Nanobody substitutions against an McjB C-terminal domain protein

The starting design is a 124-residue nanobody that sits on its target mainly through the CDR3 loop, with help from CDR2. The target is the microcin J25-processing protein McjB C-terminal domain-containing protein from Gammaproteobacteria. Every structure and binding outcome here is a computed prediction, and none comes from an assay.

Target sequence: MKDSIIVDIRKVRTALESFDKSDFHYKTCFYKCLDGFPSGCCGDTSNLLGLFLKTAYGKDSLYVSGKGLGNNREKSHAWLLYDDYIIDITADQFNSIGYNLDKVIVSKSSDFHESFSRIDRHEINYDSLCKTPIAGVLHKVNERIRSRRL

Starting nanobody: QVQLVESVGGLVQPGDSLRLSCAASGPTFDNYNVAWFRQVPGKEREFVSHIYTNGRAKYADSVEGRFTISRDSAKRTVYLQMNTLAPEDTAAYYCAARLPLGTRDFSPEKFASWGQGTLVTVSS

Computed backbone of the complex, before any changes:
């Protein structure tokens, strides 16, 4: 993977951290999350990042959902598969329960992501995404990246 | 949170085999990756072997083909079968555990829980 793509992924994560939750559309998990980004935001963040990569680089991502992590296999998570890379910018929400995960994960091999007992992969419908509040959040993210020299 | 206890090691002759076990207590053993490290006095802890929650194993080059790591979820135990032992295998052996990382990094500082260690001596 090109270093410039990794740098852009880090900028998206940094931009998301820079907002107050009240800055986000009320229908998104970014607004609704109790403890602030990244907690509870894995699905919407994955869709947003997939849309970002599509618009910036023209390549599709797979939306990946994992289930069956943790005590009694109750926890779930979402991330992307892009050019055979696992991309996850919300995994560190699990650090509150003892994990030691980076804010931005870009890797072909990840023990954490292989720890979910059920994994489903889905194609992203970009036309549908563009009609949701996620598109508006992406505009805010892109503006923040430009304005703060991220 | 997970507590680890190694089996008693031993004194063996070159070419002998020895099996170490690492018994785990505490909740969620099935969620932990477990590794073996070894340390010779005056040197840093050296990675030996690692077993994932799904049973896959990794080995240091120096032990490949001679050592086998396995786990038994029912007994909450990880085993290290050490075959064809040589004097250079003499060390204190430690088991360590962690929740899975987002990358593969077998550095000792990436492990949260450690056993007390057990001495294995291979005489000449």
């Amino acid at each position: 993977m090109k270093d410039s793509i990794i740098v852009d992924i880090r900028k998206v994560r940094t931009a998301l951290e820079s907002f107050d939750k009240s800055d986000f559309h009320y229908k998104t998990c970014f607004y609704k999350c109790l403890d602030g980004f990244p907690s509870g935001c894995c699905g919407d963040t994955s869709n947003l990042l997939g849309l970002f990569l599509k618009t910036a680089y023209g390549k599709d991502s797979l939306y990946v959902s994992g289930k069956g992590l943790g005590n009694n296999r109750e926890k779930s998570h979402a991330w992307l598969l892009y050019d055979d890379y696992i991309i996850d910018i919300t995994a560190d929400q699990f650090n509150s329960i003892g994990y030691n995960l980076d804010k931005v994960i870009v890797s072909k091999s990840s023990d954490f992501h292989e720890s979910f007992s059920r994994i489903d992969r889905h194609e992203i419908n970009y036309d549908s995404l563009c009609k949701t509040p996620i598109a508006g959040v992406l505009h805010k993210v892109n503006e923040r990246i430009r304005s703060r020299r991220l | 949170q997970v507590q680890l206890v190694e089996s008693v090691g031993g004194l063996v002759q070159p070419g002998d085999s020895l099996r170490l076990s690492c018994a785990a207590s505490g909740p969620t053993f099935d969620n932990y990756n477990v590794a073996w490290f070894r340390q010779v006095p005056g040197k840093e802890r050296e990675f030996v072997s690692h077993i994932y929650t799904n049973g896959r194993a990794k080995y240091a080059d120096s032990v490949e083909g001679r050592f086998t790591i396995s786990r038994d979820s029912a007994k909450r135990t990880v085993y290290l079968q050490m075959n064809t032992l040589a004097p250079e295998d003499t060390a204190a052996y430690y088991c360590a555990a962690r929740l899975p990382l987002g990358t593969r990094d077998f550095s000792p500082e990436k492990f949260a829980s450690w056993g007390q260690g057990t001495l294995v001596t291979v005489s000449s």

Numbering runs sequentially along each chain, without an antibody scheme. In the binder's CDR3, Leu99 rests on the target's Gly98 and Tyr99 loop, and Pro100 lies against target Tyr99, Asp111 and Phe112. The backbone of binder Leu101 and Gly102 hydrogen bonds to the target stretch from Ser110 to Phe112. Binder Tyr52, Arg56 and Arg104 gather around Asp111 and Glu114, acidic residues on a target helix.

Each mutant is made from, and compared with, the best design so far, called the parent. Substitutions are always in the binder.

1. Gly102 in CDR3 hydrogen bonds through its backbone to target Ser110. Is Gly102 to Thr better, worse or a tie? Result: Far worse in predicted binding, so the parent stays. The mutant has no reliable pose. Glycine fits tight spaces and allows unusual backbone angles, and a branched threonine probably crowds or strains this part of the loop.

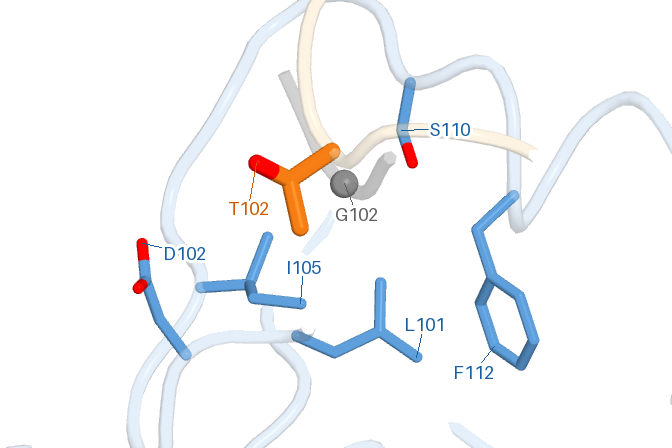
Gly102 to Thr near target Ile105, Ser110 and Phe112, with the old side chain in gray, the new one in orange and target residues in blue. Only one of the repeated predictions is pictured each time, with dashes for its possible hydrogen bonds; only those that persist from model to model count as bonds in the text.

2. Tyr52 in CDR2 lies against target Asp111. Is Tyr52 to Arg good or bad news for binding? Result: Neutral news, as predicted binding is about the same and the parent stays. Arg52 keeps the packing and forms salt bridges with target Asp111 and Glu114. Binder Asn31 gains a hydrogen bond to the backbone of target Asn71, and binder Asn33 to target Asp111. The cost of stripping water from the charges and fixing a flexible side chain may cancel these gains.

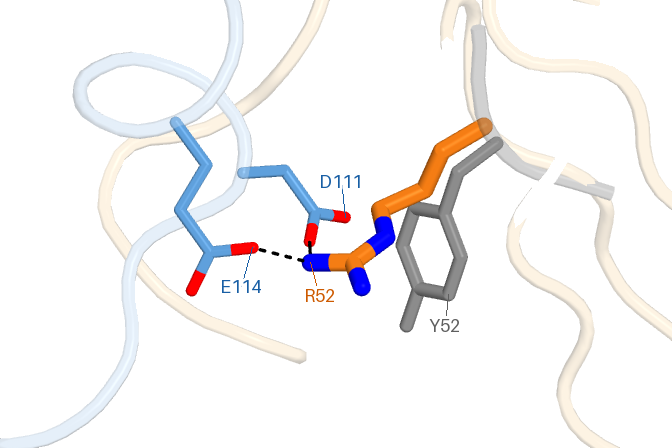
Tyr52 to Arg beside target Asp111 and Glu114.

3. In CDR3, Leu99 rests on target Gly98 and Tyr99, while Leu101 pairs its backbone with target Asp111 and Phe112. What do Leu99 to Trp and Leu101 to Asn together do to binding? Result: They are predicted to impair it severely, and the parent stays. The complex cannot be placed with confidence. Tryptophan may be too bulky, or asparagine too polar, but this mutant cannot separate the two.

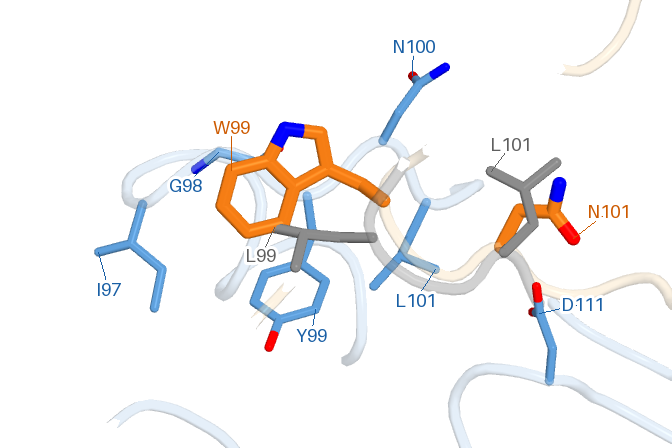
Leu99 to Trp and Leu101 to Asn near target Gly98, Tyr99, Leu101 and Asp111.

4. Thr103 in CDR3 only grazes target Ser107, Ser109 and Asp111. Does Thr103 to Leu come out better, worse or tied? Result: Worse in the prediction, and the parent stays. No dependable pose emerges. A larger, oily side chain may suit these polar neighbours poorly, or threonine may help shape the loop.

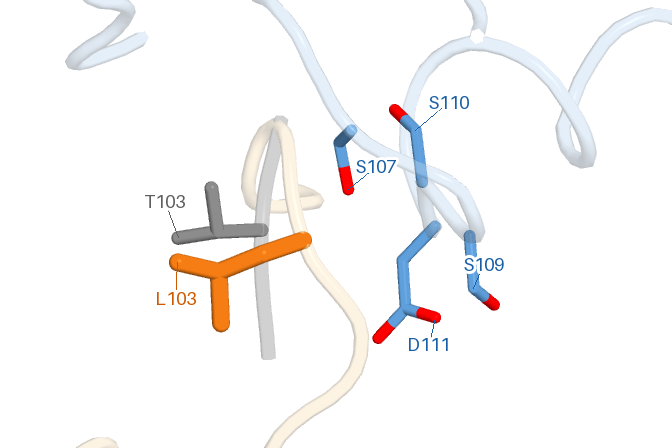
Thr103 to Leu near target Ser107, Ser109, Ser110 and Asp111.

5. Thr53 in CDR2 makes no lasting contact with the target. What kind of news is Thr53 to Ser? Result: Good news, as predicted binding rises and this mutant becomes the parent. Ser53 does not hold on to the target either, so its contacts do not explain the gain. Removing a methyl group might let CDR2 settle differently.

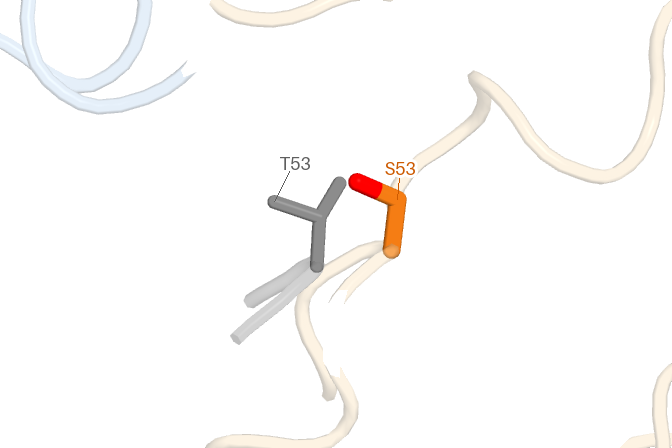
Thr53 to Ser, with no target residue close enough to be drawn.

6. In the Ser53 parent, Tyr52 both lies against target Asp111 and hydrogen bonds to it. How does Tyr52 to Arg affect binding in this setting? Result: It is predicted to impair binding, and the parent stays. Arg52 contacts target Asp111 and Glu114 and forms salt bridges with them. It now replaces a tyrosine that makes a hydrogen bond, which may be why a formerly even trade becomes a loss.

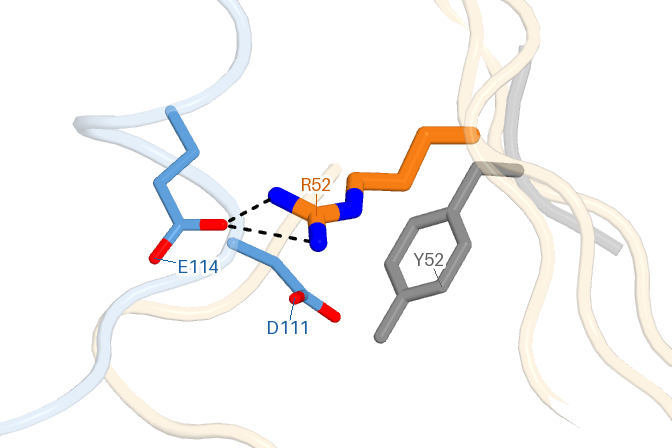
Tyr52 to Arg in the Ser53 parent, beside target Asp111 and Glu114.

7. Gly102 bonds through its backbone to target Ser110. Arg104, also in CDR3, leans on target Ser109 and forms salt bridges with Asp111 and Glu114. Is Gly102 to Phe with Arg104 to Lys better, worse or a tie? Result: Far worse by prediction, and the parent stays. The mutant finds no convincing pose. Lysine keeps the charge, so suspicion falls on the large ring at 102, in line with mutant 1, though neither substitution is tested alone.

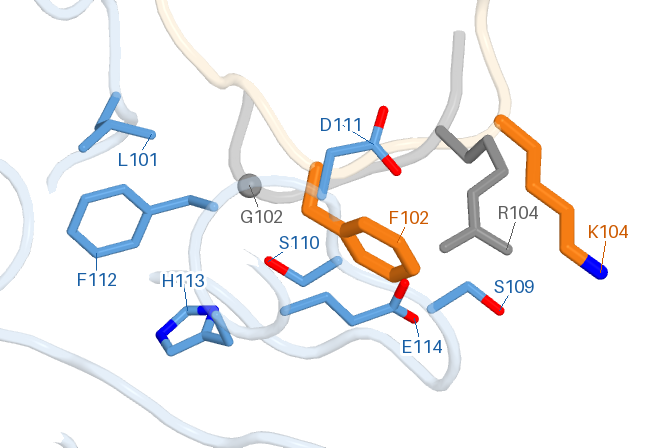
Gly102 to Phe and Arg104 to Lys, laid onto the parent's pose near target Ser109, Ser110, Asp111, Phe112 and Glu114.

8. Arg104 reaches from target Ser109 to the acidic Asp111 and Glu114. Is Arg104 to His good or bad news? Result: Bad news, as predicted binding suffers, and the parent stays. His104 still leans on Ser109 and hydrogen bonds to Asp111, but the salt bridges are gone. The stiff, mostly uncharged ring may fit too awkwardly here to make up for them.

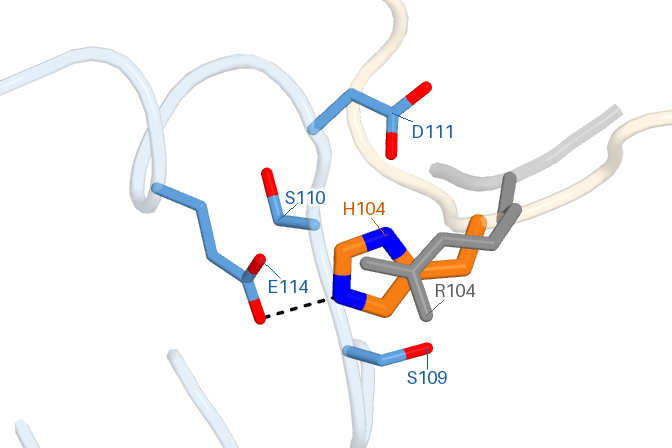
Arg104 to His beside target Ser109, Asp111 and Glu114.

9. In this parent, Asn31 in CDR1 hydrogen bonds to the backbone of target Asn71, and Gly102 bonds to target Ser110. What do Asn31 to Lys and Gly102 to Ala do to binding? Result: They are expected to impair it, and the parent stays. The pose is uncertain. Even a methyl group may be unwelcome at 102, but the long, charged lysine could equally be responsible.

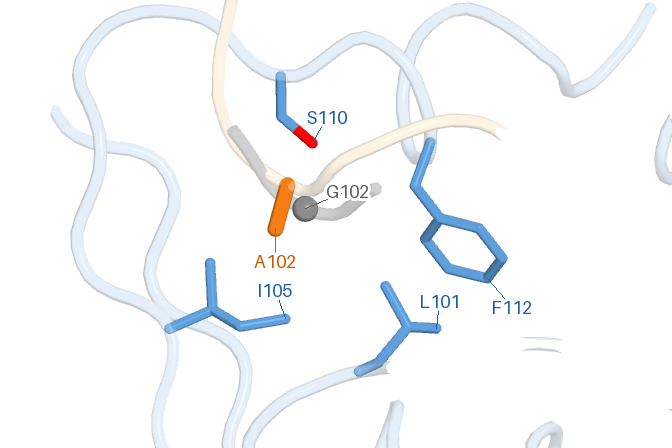
Gly102 to Ala near target Leu101, Ile105, Ser110 and Phe112.

10. Leu99 covers target Gly98 and Tyr99, and the Leu101 backbone bonds to target Asp111 and Phe112. Is Leu99 to Met with Leu101 to Phe better, worse or a tie? Result: A predicted tie, so the parent stays. Met99 and Phe101 keep those contacts, and binder Arg104 adds a backbone hydrogen bond with target Ser109. Flexible, nonpolar methionine plausibly stands in for leucine, while the bonds at 101 use main-chain atoms that phenylalanine also supplies.

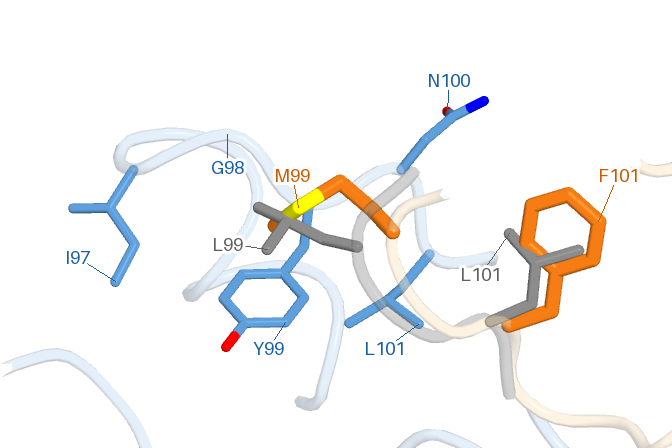
Leu99 to Met and Leu101 to Phe near target Ile97, Gly98, Tyr99 and Leu101.

11. Leu99 lies on the uncharged surface of target Gly98 and Tyr99. What news does Leu99 to Arg bring? Result: Very bad news, with predicted binding far lower, and the parent stays. No trustworthy pose is found. Arginine probably brings too much length and an unpartnered charge to a spot suited to compact nonpolar packing.

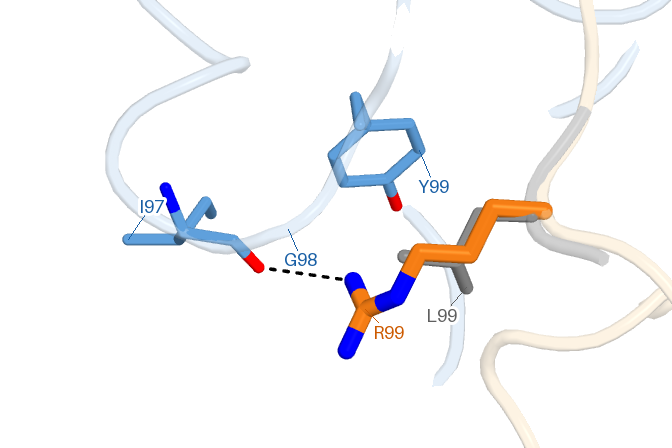
Leu99 to Arg beside target Ile97, Gly98 and Tyr99.

12. Thr28 in CDR1 has no persistent contact with the target. What does Thr28 to His do to binding? Result: It is predicted to enhance binding greatly, and this mutant becomes the parent. His28 hydrogen bonds to the backbone of target Ile97 and rests on Gly98. Binder Asn31 now bonds to that same backbone and to target Tyr99, against which it also packs, while binder Gly102 loses its bond to target Ser110. Histidine's longer reach and polar ring seem to anchor CDR1 on this target loop.

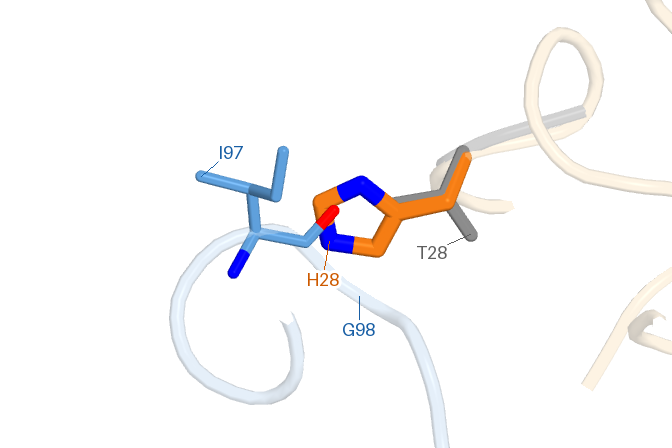
Thr28 to His beside target Ile97 and Gly98, with the old binder laid onto the new pose.

13. Arg56 in CDR2 forms a salt bridge with target Glu114 and hydrogen bonds to the backbone of Glu114 and Phe116. Does Arg56 to Ile come out better, worse or tied? Result: Tied in the prediction, and the parent stays. Ile56 merely brushes Glu114. The lost bonds apparently add little on balance, perhaps because water competes for them.

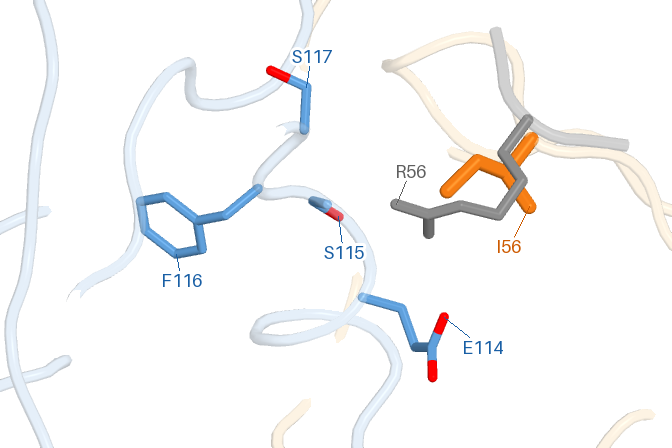
Arg56 to Ile near target Glu114, Ser115, Phe116 and Ser117.

14. Asn31 holds target Tyr99 and the Ile97 backbone, while Arg56 engages target Glu114 and Phe116. Is Asn31 to Asp with Arg56 to Val good or bad news? Result: Very bad news, as predicted binding falls steeply, and the parent stays. Asp31 trades its contacts for a salt bridge with target Lys75, and Val56 keeps no steady contact. Binder Gly102 regains target Ser110, but binder His28 loses its packing on Gly98, Tyr52 its packing on Glu114, and Asn54 its bond to the Ser115 backbone. Since isoleucine is tolerated at 56, Asp31 is the likelier cause, though it is not isolated. Unlike asparagine, aspartate's side chain cannot donate a hydrogen bond to a backbone carbonyl.

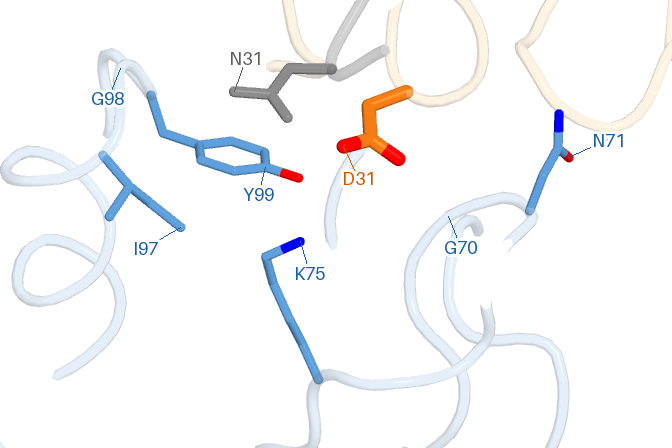
Asn31 to Asp near target Asn71, Lys75, Ile97 and Tyr99.

15. Arg56 bonds to the backbone of target Glu114 and Phe116, and Arg104 leans on target Ser109 and Asp111. Each forms a salt bridge with Glu114. How do Arg56 to Lys and Arg104 to Ser affect binding? Result: They are predicted to enhance it, and this mutant becomes the parent. Lys56 keeps the arginine's contacts. Ser104 gives up the salt bridge but stays against target Ser109, pairs backbones with it and hydrogen bonds to Asp111. A small serine may let CDR3 sit closer than histidine does, although neither substitution can be credited alone.

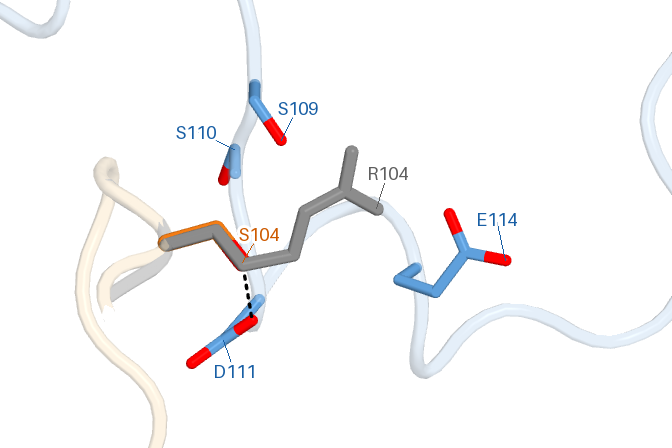
Arg104 to Ser beside target Ser109, Ser110, Asp111 and Glu114.

16. Tyr52 hydrogen bonds to target Asp111 and lies against Asp111 and Glu114, while Leu99 covers target Gly98 and Tyr99. Is Tyr52 to Phe with Leu99 to Ile better, worse or a tie? Result: Far worse in predicted binding, and the parent stays. Phe52 keeps the packing without the hydrogen bond, and Ile99 touches only Tyr99. Binder Lys58 replaces Lys56 in the salt bridge with target Glu114. Binder Leu101 loses its bond to target Ser110 and its backbone pairing with Asp111, though it and Gly102 form other bonds to Asp111. The missing hydroxyl, isoleucine's different branching, or both may unsettle the interface.

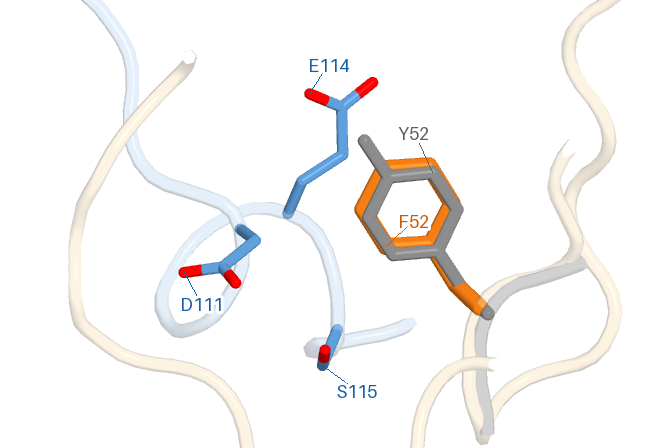
Tyr52 to Phe beside target Asp111, Glu114 and Ser115.

The best design overall is mutant 15, which carries Thr28 to His, Thr53 to Ser, Arg56 to Lys and Arg104 to Ser. Its predicted binding is far better than that of the start, and its interface is modelled with confidence.

Final nanobody: QVQLVESVGGLVQPGDSLRLSCAASGPHFDNYNVAWFRQVPGKEREFVSHIYSNGKAKYADSVEGRFTISRDSAKRTVYLQMNTLAPEDTAAYYCAARLPLGTSDFSPEKFASWGQGTLVTVSS

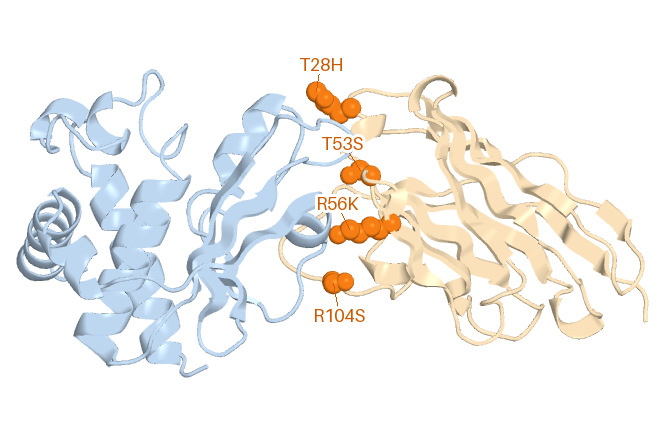
The final complex, with the target in pale blue, the binder in pale orange and the side chains that differ from the start as orange spheres.

The predictions favor a binder that holds two neighbouring parts of this target. On the target loop from Ile97 to Tyr99, they favor hydrogen bond donors in CDR1, namely His28 and Asn31, beside a medium-sized nonpolar side chain at binder position 99. Leucine serves there, and methionine is tolerated alongside Phe101. Arginine fares badly, as do the paired mutants containing Trp99, Ile99, Lys31 or Asp31.

Along the target stretch from Ser107 to Phe112, they favor close backbone contact with CDR3. That means keeping Pro100, a nonpolar residue at 101, glycine at 102 and threonine at 103, with serine at 104 when paired with Lys56. Side chains at 102, leucine at 103 and histidine at 104 are best avoided.

At the target's acidic helix, the favored design places the hydroxyl of binder Tyr52 and the charge of binder Arg98 on Asp111. Binder Asn54 bonds to the backbone of target Glu114 and Ser115, with Ser53 beside it and lysine at the more forgiving position 56. Extra salt bridges alone bring no predicted gain here, and the models favor well-fitted hydrogen bonds and an uncrowded CDR3 over added charge.